Side-chain edits in a minibinder against a Bacteroidetes HU domain-containing protein

A helical phenylalanine, surrounded by aliphatic side chains, marked the binding site on the target, an HU domain-containing protein from Bacteroidetes bacterium HGW-Bacteroidetes-17.

Target sequence: MSLLYKVSAIISHFDPVQKTRYIARPCNRTIIDTDQMSRIIAERSTLSRADIAATLYAFEELIPELLLQNYSLHLKPLGIFSLSFKSKTEDDAEKVNAGSISEIKLQFRPDTKLKKEINKAKLQKG

Starting 64-residue binder: SKAVDAVRRSLDLIERNATSPAMKRAVKIARSEVDEGERRGLSPEDIIDIFFDIILADLFGISQ

Co-folded model of the target and the binder:
């Protein structure tokens, strides 16, 4: 199984040389949806496809609900889901309020085991 | 708490749709542990962890 990349050109108008440079970017990823995931897991377990789908749809509702209640969610052995945000800086501590905060972000921090498996990735030009 | 209520709603959804004996057992265990945790005064964070640990262990065959 390989992680696919393509070669992309980059040109920066702020670069004094303005020389074309090249970078690798991800490409040709396939999306596996809830139904497909349920089939895959059911083939490897004693659970029915319906059981797995119901569980995944329950998680779809539960995860954002708990994150918005200021919880981080540790789904072992996958990792931790958390919300973070960006804040502008203010001159005084008293000026910091919700208006200072922008761009709420969903973050995922993989557990060590998952990180080790991902680091085994083989790369292939796609 | 609102968090434990949300966990219980998720358990209700899974239970209503459970068809295999394995999932029915997992839901029963998870509900029992959530109820016991709340009775013992465990934090909502701990109760949430218990829920995911039990359901994910059953769903993916993942050891706790």
């Amino acid at each position: 199984m390989s992680l696919l990349y393509k070669v992309s050109a980059i040109i920066s108008h702020f670069d004094p040389v303005q020389k074309t440079r090249y970078i690798a970017r991800p490409c040709n990823r396939t999306i596996i949806d809830t139904d497909q995931m349920s089939r895959i897991i059911a083939e490897r377990s004693t659970l029915s496809r319906a059981d797995i789908a119901a569980t995944l749809y329950a998680f779809e509702e539960l995860i954002p609900e708990l994150l918005l209640q200021n919880y981080s969610l540790h789904l072992k052995p996958l990792g931790i889901f958390s919300l973070s945000f960006k804040s502008k800086t203010e001159d005084d501590a008293e000026k910091v309020n919700a208006g200072s905060i922008s761009e709420i972000k969903l973050q995922f921090r993989p557990d060590t085991k998952l990180k080790k498996e991902i680091n085994k990735a083989k790369l292939q030009k796609g | 708490s609102k968090a434990v209520d949300a966990v219980r709603r998720s358990l209700d959804l899974i239970e209503r749709n459970a068809t295999s004996p394995a999932m029915k057992r997992a839901v029963k265990i998870a509900r029992s542990e959530v109820d016991e945790g709340e009775r013992r005064g465990l934090s909502p964070e701990d109760i949430i962890d218990i829920f995911f640990d039990i359901i994910l262990a059953d769903l993916f065959g993942i050891s706790q």

That phenylalanine, target F59, met F51, F52, I55 and L56 of binder helix 3. Binder helix 1 ran past target A58 and E65, and the following loop hydrogen-bonded to target S48 and D51. All structures and binding outcomes were predictions, unsupported by affinity measurements. Each candidate was made by editing the current lead, initially the starting binder.

1. With S to T at position 20 and D to H at position 58, computed binding went up. Binder T20 kept the loop's hydrogen bonds to target D51 and added packing against target S48 and D51, while H58 in helix 3 stayed peripheral. Threonine's extra methyl group may have helped, although neither edit was isolated. Both were carried forward.

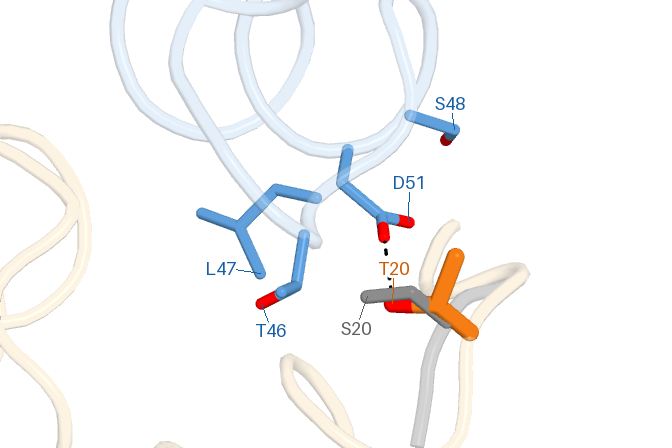
S to T at position 20 is shown near target S48 and D51, with the old side chain gray, the new one orange and target residues blue. Throughout, dashed lines are the polar contacts of just the one model drawn; only those that persist from model to model count as bonds in the text.

2. A candidate with I to M at position 14, F to M at position 51 and F to Y at position 60 greatly underperformed in silico. Binder M14 reached target F59 and Y60 stayed against target P77, but M51 only grazed target F59 and L62, where the ring had packed. Losing that aromatic surface was a plausible cause.

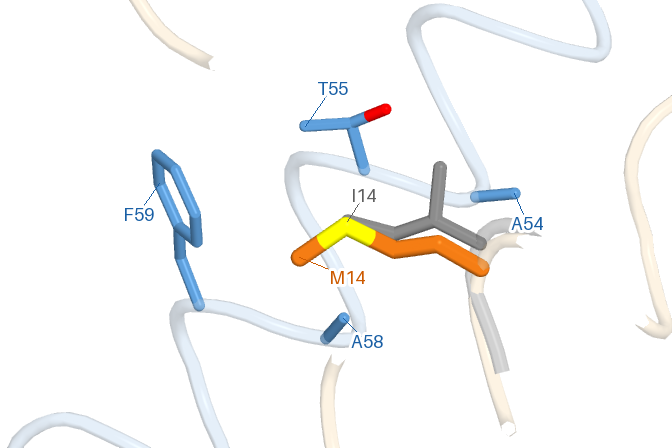
I to M at position 14 is shown with target T55, A58 and F59.

3. The edits A to S at position 3, P to T at position 44 and F to T at position 60 were expected to reduce affinity sharply. Contacts with target Y71 survived, but position 3 lost its backbone hydrogen bond to target Q69, and the smaller binder T60 let go of target P77. Either loss could have contributed.

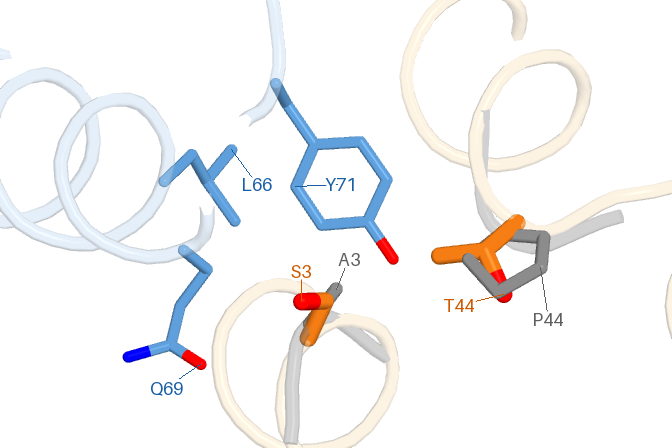
A to S at position 3 and P to T at position 44 appear beside target Q69 and Y71.

4. After K to H at position 2 and F to L at position 52, the modelled interface deteriorated severely. Position 2 remained marginal. Binder F52 had spanned target F59, L62 and L75, whereas leucine reached only F59, suggesting that this hydrophobic patch needed the larger side chain.

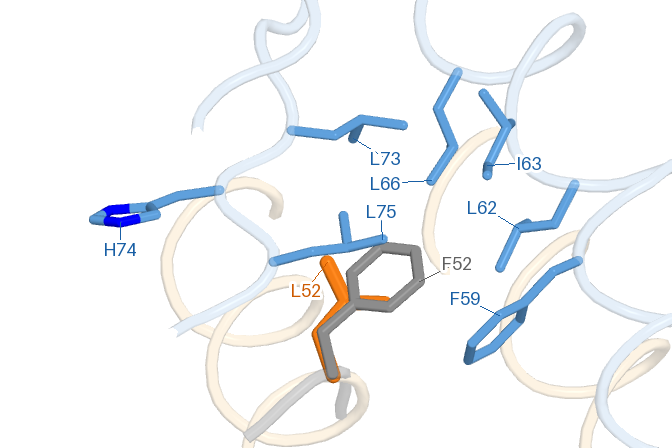
F to L at position 52 is drawn among target F59, L62 and L75.

5. Combining A to I at position 6, L to F at position 13 and I to P at position 14 made the candidate far less likely to bind, by the model. The original residues had rested on target E65, A58 and T55, but the edited binder could not be placed reliably. Proline, lacking a backbone amide hydrogen, may have disrupted helix 1.

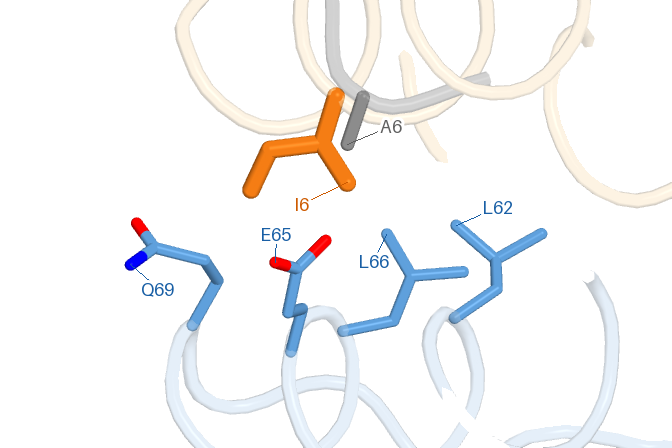
A to I at position 6 appears with target L62, E65, L66 and Q69.

6. With I to F at position 48 and D to P at position 49, computed binding went down steeply. Binder F48 added target L73 to its contacts with L66 and Y71, while binder D53 lost its salt bridge to target K76. Strain from a proline within helix 3 was a likely explanation.

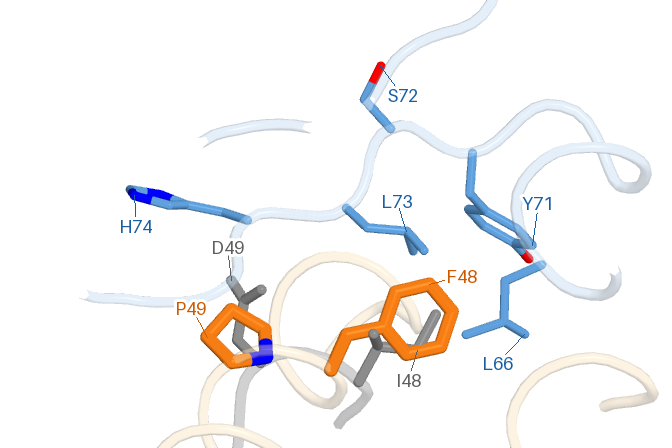
I to F at position 48 and D to P at position 49 are shown near target L66, Y71 and H74.

7. Together, I to L at position 14, H to F at position 58 and L to I at position 59 left predicted affinity essentially unchanged. L14 gained target A54 and I59 gained target L47, but binder N17 and T20 lost packing. These shifts may have cancelled out, and the current lead was retained.

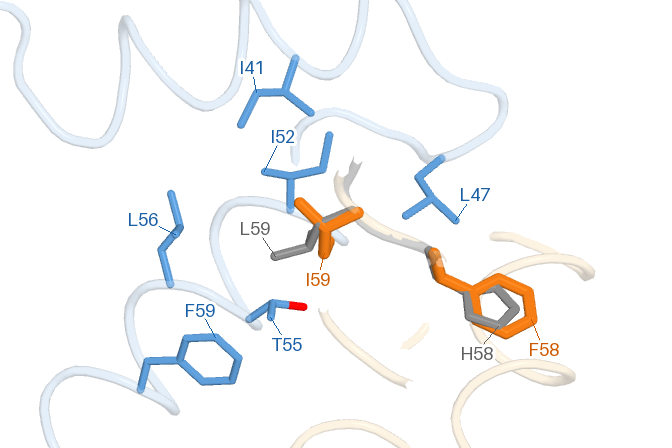
L to I at position 59 and H to F at position 58 appear beside target L47, I52 and T55.

8. The candidate carrying P to V at position 44, I to L at position 48 and D to F at position 49 underperformed in silico. Packing on target L66 and Y71 persisted, and binder F49 gained target H74 and K76, so the contacts did not explain the decline.

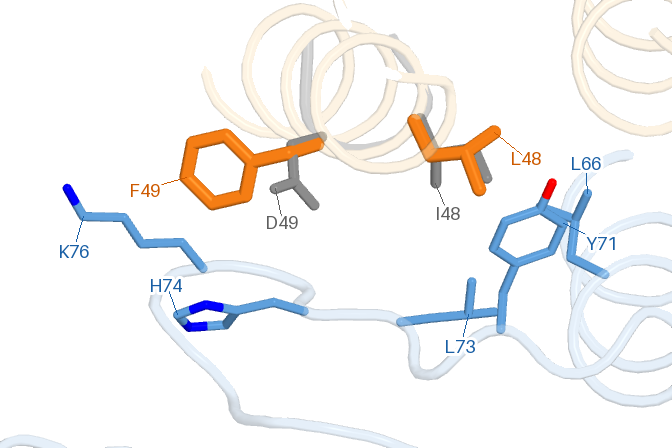
I to L at position 48 and D to F at position 49 are drawn with target Y71, H74 and K76.

9. With L to Y at position 13, I to M at position 55 and H to V at position 58, the modelled interface improved. Binder Y13 covered target A54 as well as A58, M55 stayed on target F59, and V58 settled against target L47. Binder F52 and F60 also gained target I63 and I41, respectively. The small alanines plausibly left room for a flat ring, but no edit could be credited alone. This candidate became the current lead.

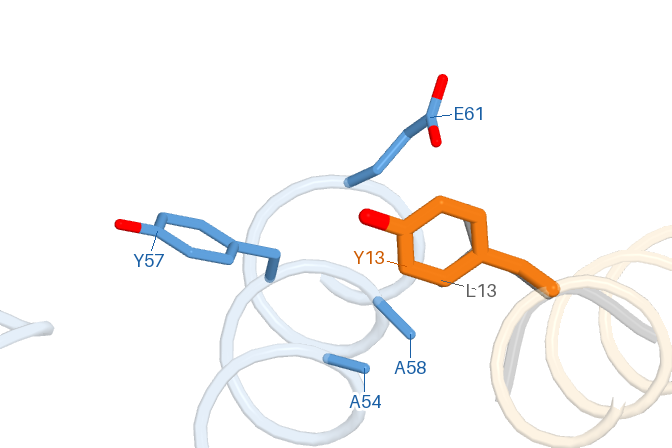
L to Y at position 13 is shown beside target A54, Y57, A58 and E61.

10. Introducing N to D at position 17, I to K at position 48 and F to M at position 60 sent computed binding down. Binder D17 loosened from target A54, and position 60 traded target I41 for P77. Binder K48 hydrogen-bonded to the target S72 backbone, but its charge may have been costly beside target L66 and L73.

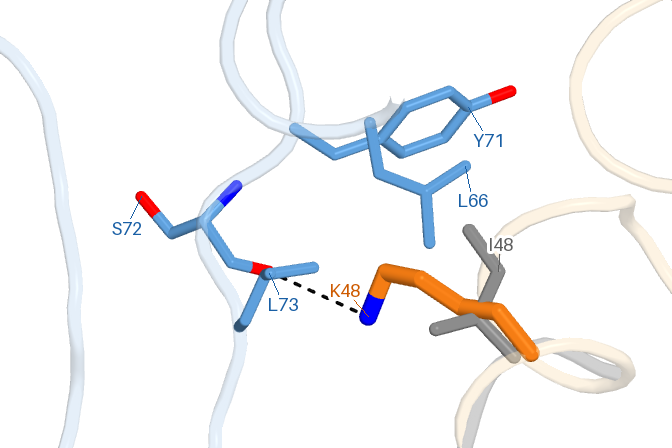
I to K at position 48 appears among target L66, Y71, S72 and L73.

11. A candidate with K to S at position 2 and V to M at position 7 roughly matched the current lead in silico and was not kept. Binder S2 hydrogen-bonded to target Q69 and M7 reached target L62, gains perhaps offset by binder F51 and L56 leaving target F59.

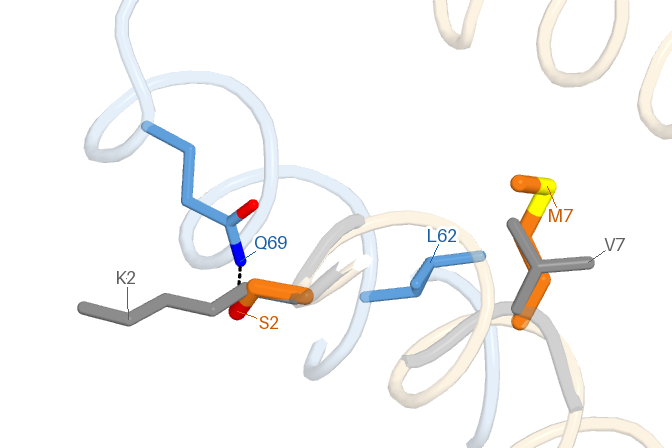
K to S at position 2 and V to M at position 7 are shown with target L62 and Q69.

12. The edits A to K at position 6, A to Y at position 18 and D to N at position 49 were expected to reduce affinity greatly. Binder K6 formed a salt bridge with target E65, while positions 18 and 49 stayed peripheral. However, binder N17 lost target A54 and F52 exchanged target L62 for L66, hinting that the long lysine shifted the fit.

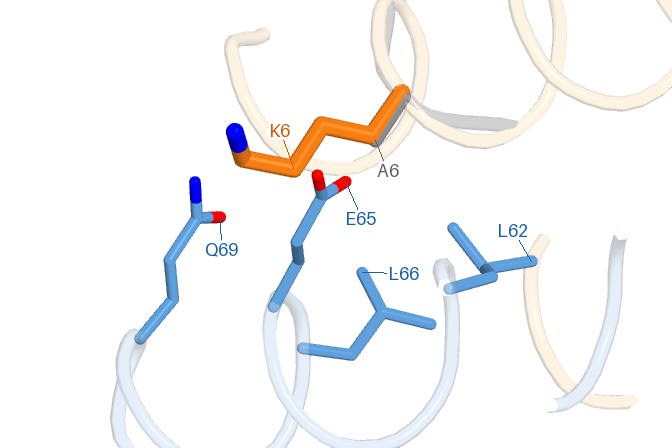
A to K at position 6 is drawn near target E65, L66 and Q69.

13. With F to M at position 51 and L to W at position 59, the candidate was less likely to bind, by the model. Tryptophan extended to target I41 and L56, but binder F60 lost I41, and M51 again fell short of target F59 and L62. Added bulk apparently could not replace the ring at position 51.

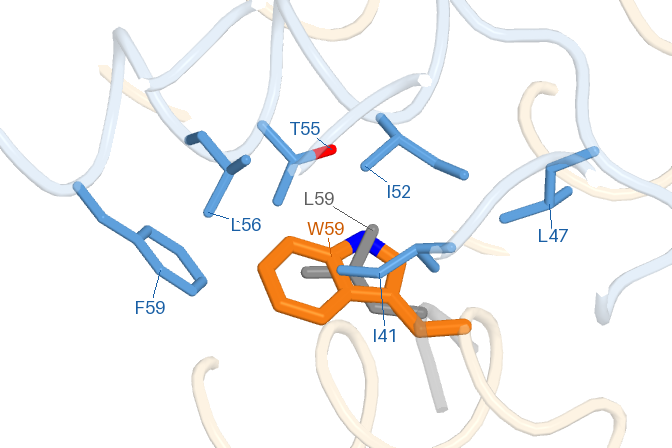
L to W at position 59 appears among target I41, I52, T55, L56 and F59.

14. After T to K at position 20 and D to E at position 53, computed binding held steady. Binder K20 kept the packing and the backbone hydrogen bond to target D51 but lost the side-chain bond, and E53 lacked the salt bridge to target K76. Both lost interactions therefore seemed dispensable. Neither edit was adopted.

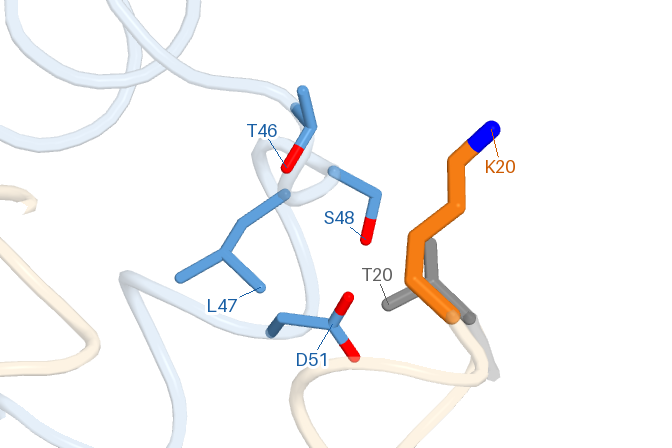
T to K at position 20 is shown beside target L47, S48 and D51.

15. The combination of S to A at position 10, E to Q at position 45 and V to N at position 58 left the modelled interface about as good as before. Binder A10 remained marginal, Q45 added a hydrogen bond to the target S72 backbone, and N58 still met target L47. The new bond may merely have replaced one to water, and the current lead stood.

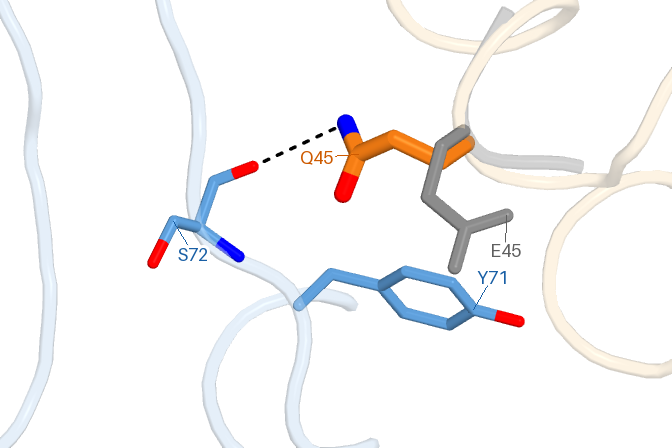
E to Q at position 45 is drawn with target Y71 and S72.

16. Pairing K to P at position 2 with S to A at position 10 made no clear difference to expected affinity. Before and after, position 2 only brushed target Q69, as position 10 did target A58 and L62. The edits were not carried forward.

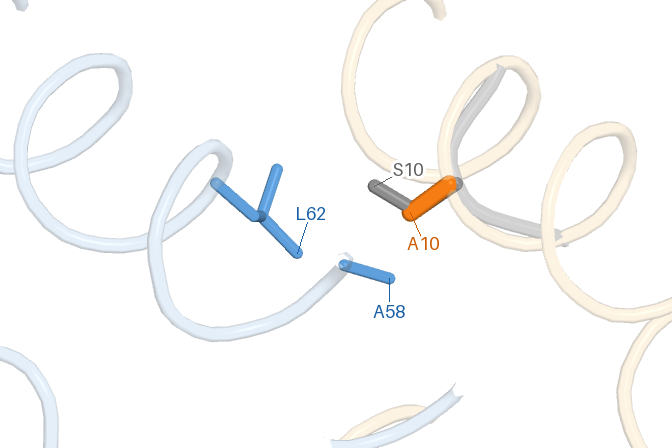
S to A at position 10 appears near target A58 and L62.

17. With V to K at position 7 and A to T at position 22, the candidate underperformed badly in silico, and no dependable binding geometry emerged. The original residues had only skimmed the target, at L62 and at T46 and L47, respectively. Contacts offered no explanation, although a charge at position 7 might have disturbed the binder's own core.

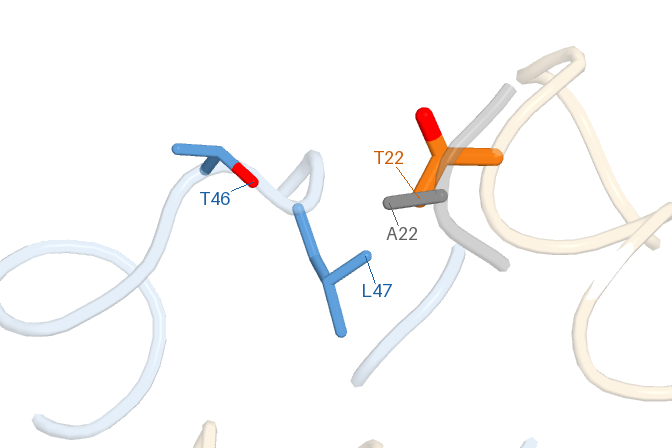
A to T at position 22 is shown with target T46 and L47.

18. Following K to M at position 2, Y to V at position 13 and M to E at position 23, the modelled interface deteriorated. Binder M2 gained target Q69, but V13 no longer reached target A54 and A58. Binder E23 hydrogen-bonded to target T55, yet gave up target L47 and brought a probably repulsive charge beside target D51.

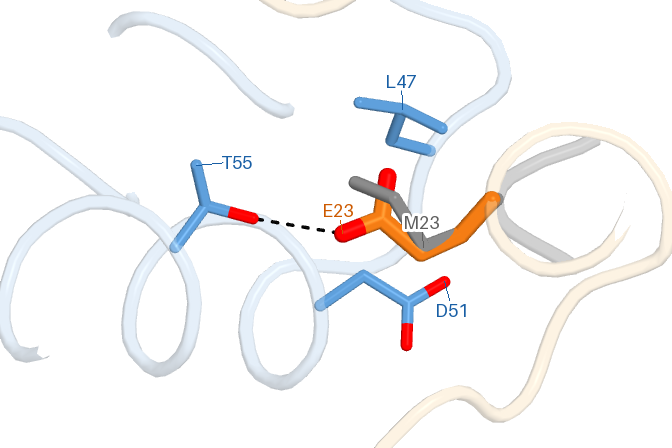
M to E at position 23 is drawn beside target L47, D51 and T55.

19. With Y to F at position 13, M to I at position 55 and F to L at position 60, computed binding stayed level. Binder F13 still covered target A54 and A58, suggesting that the hydroxyl was unnecessary. I55 kept target F59, and position 60 moved from target I41 to P77. The current lead remained in place.

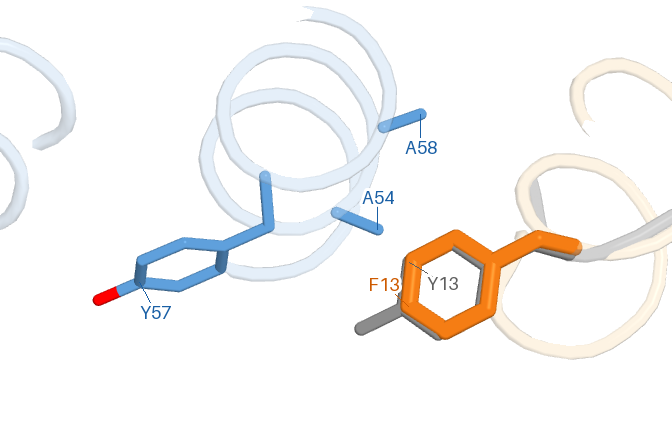
Y to F at position 13 appears with target A54, Y57 and A58.

The best design overall was candidate 9, which greatly outperformed the starting binder in silico and had a confidently predicted interface. It differed from the start in carrying Y13, T20, M55 and V58.

Final sequence: SKAVDAVRRSLDYIERNATTPAMKRAVKIARSEVDEGERRGLSPEDIIDIFFDIMLAVLFGISQ

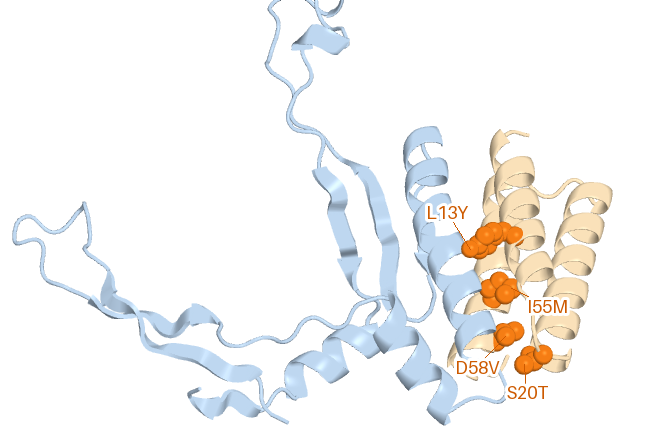
The final complex is shown with the target pale blue, the binder pale orange and side chains that differ from the start as orange spheres.

The predictions favored a hydrophobic face on binder helix 3, with aromatic F51 and F52 over target F59 and L62, nonpolar chains at positions 55, 56 and 59, and I48 against target L66 and Y71. They also favored a ring at position 13 over target A54 and A58, a small residue at position 6, and nonpolar M23 beside target L47. At target S48 and D51, the preferred loop combined hydrogen bonds from binder T19 and T20 with side-chain packing at position 20. Binder positions 2 and 58 tolerated varied chemistry.

Because edits always came in groups, these preferences remained inferences. The predictions disfavored candidates with proline well inside a helix, aliphatic replacements for binder F51 or F52, substitutions of binder D49, or new charges at positions 6, 7, 23 and 48. Extra hydrogen bonds at the edge of the site brought no clear gain in computed binding.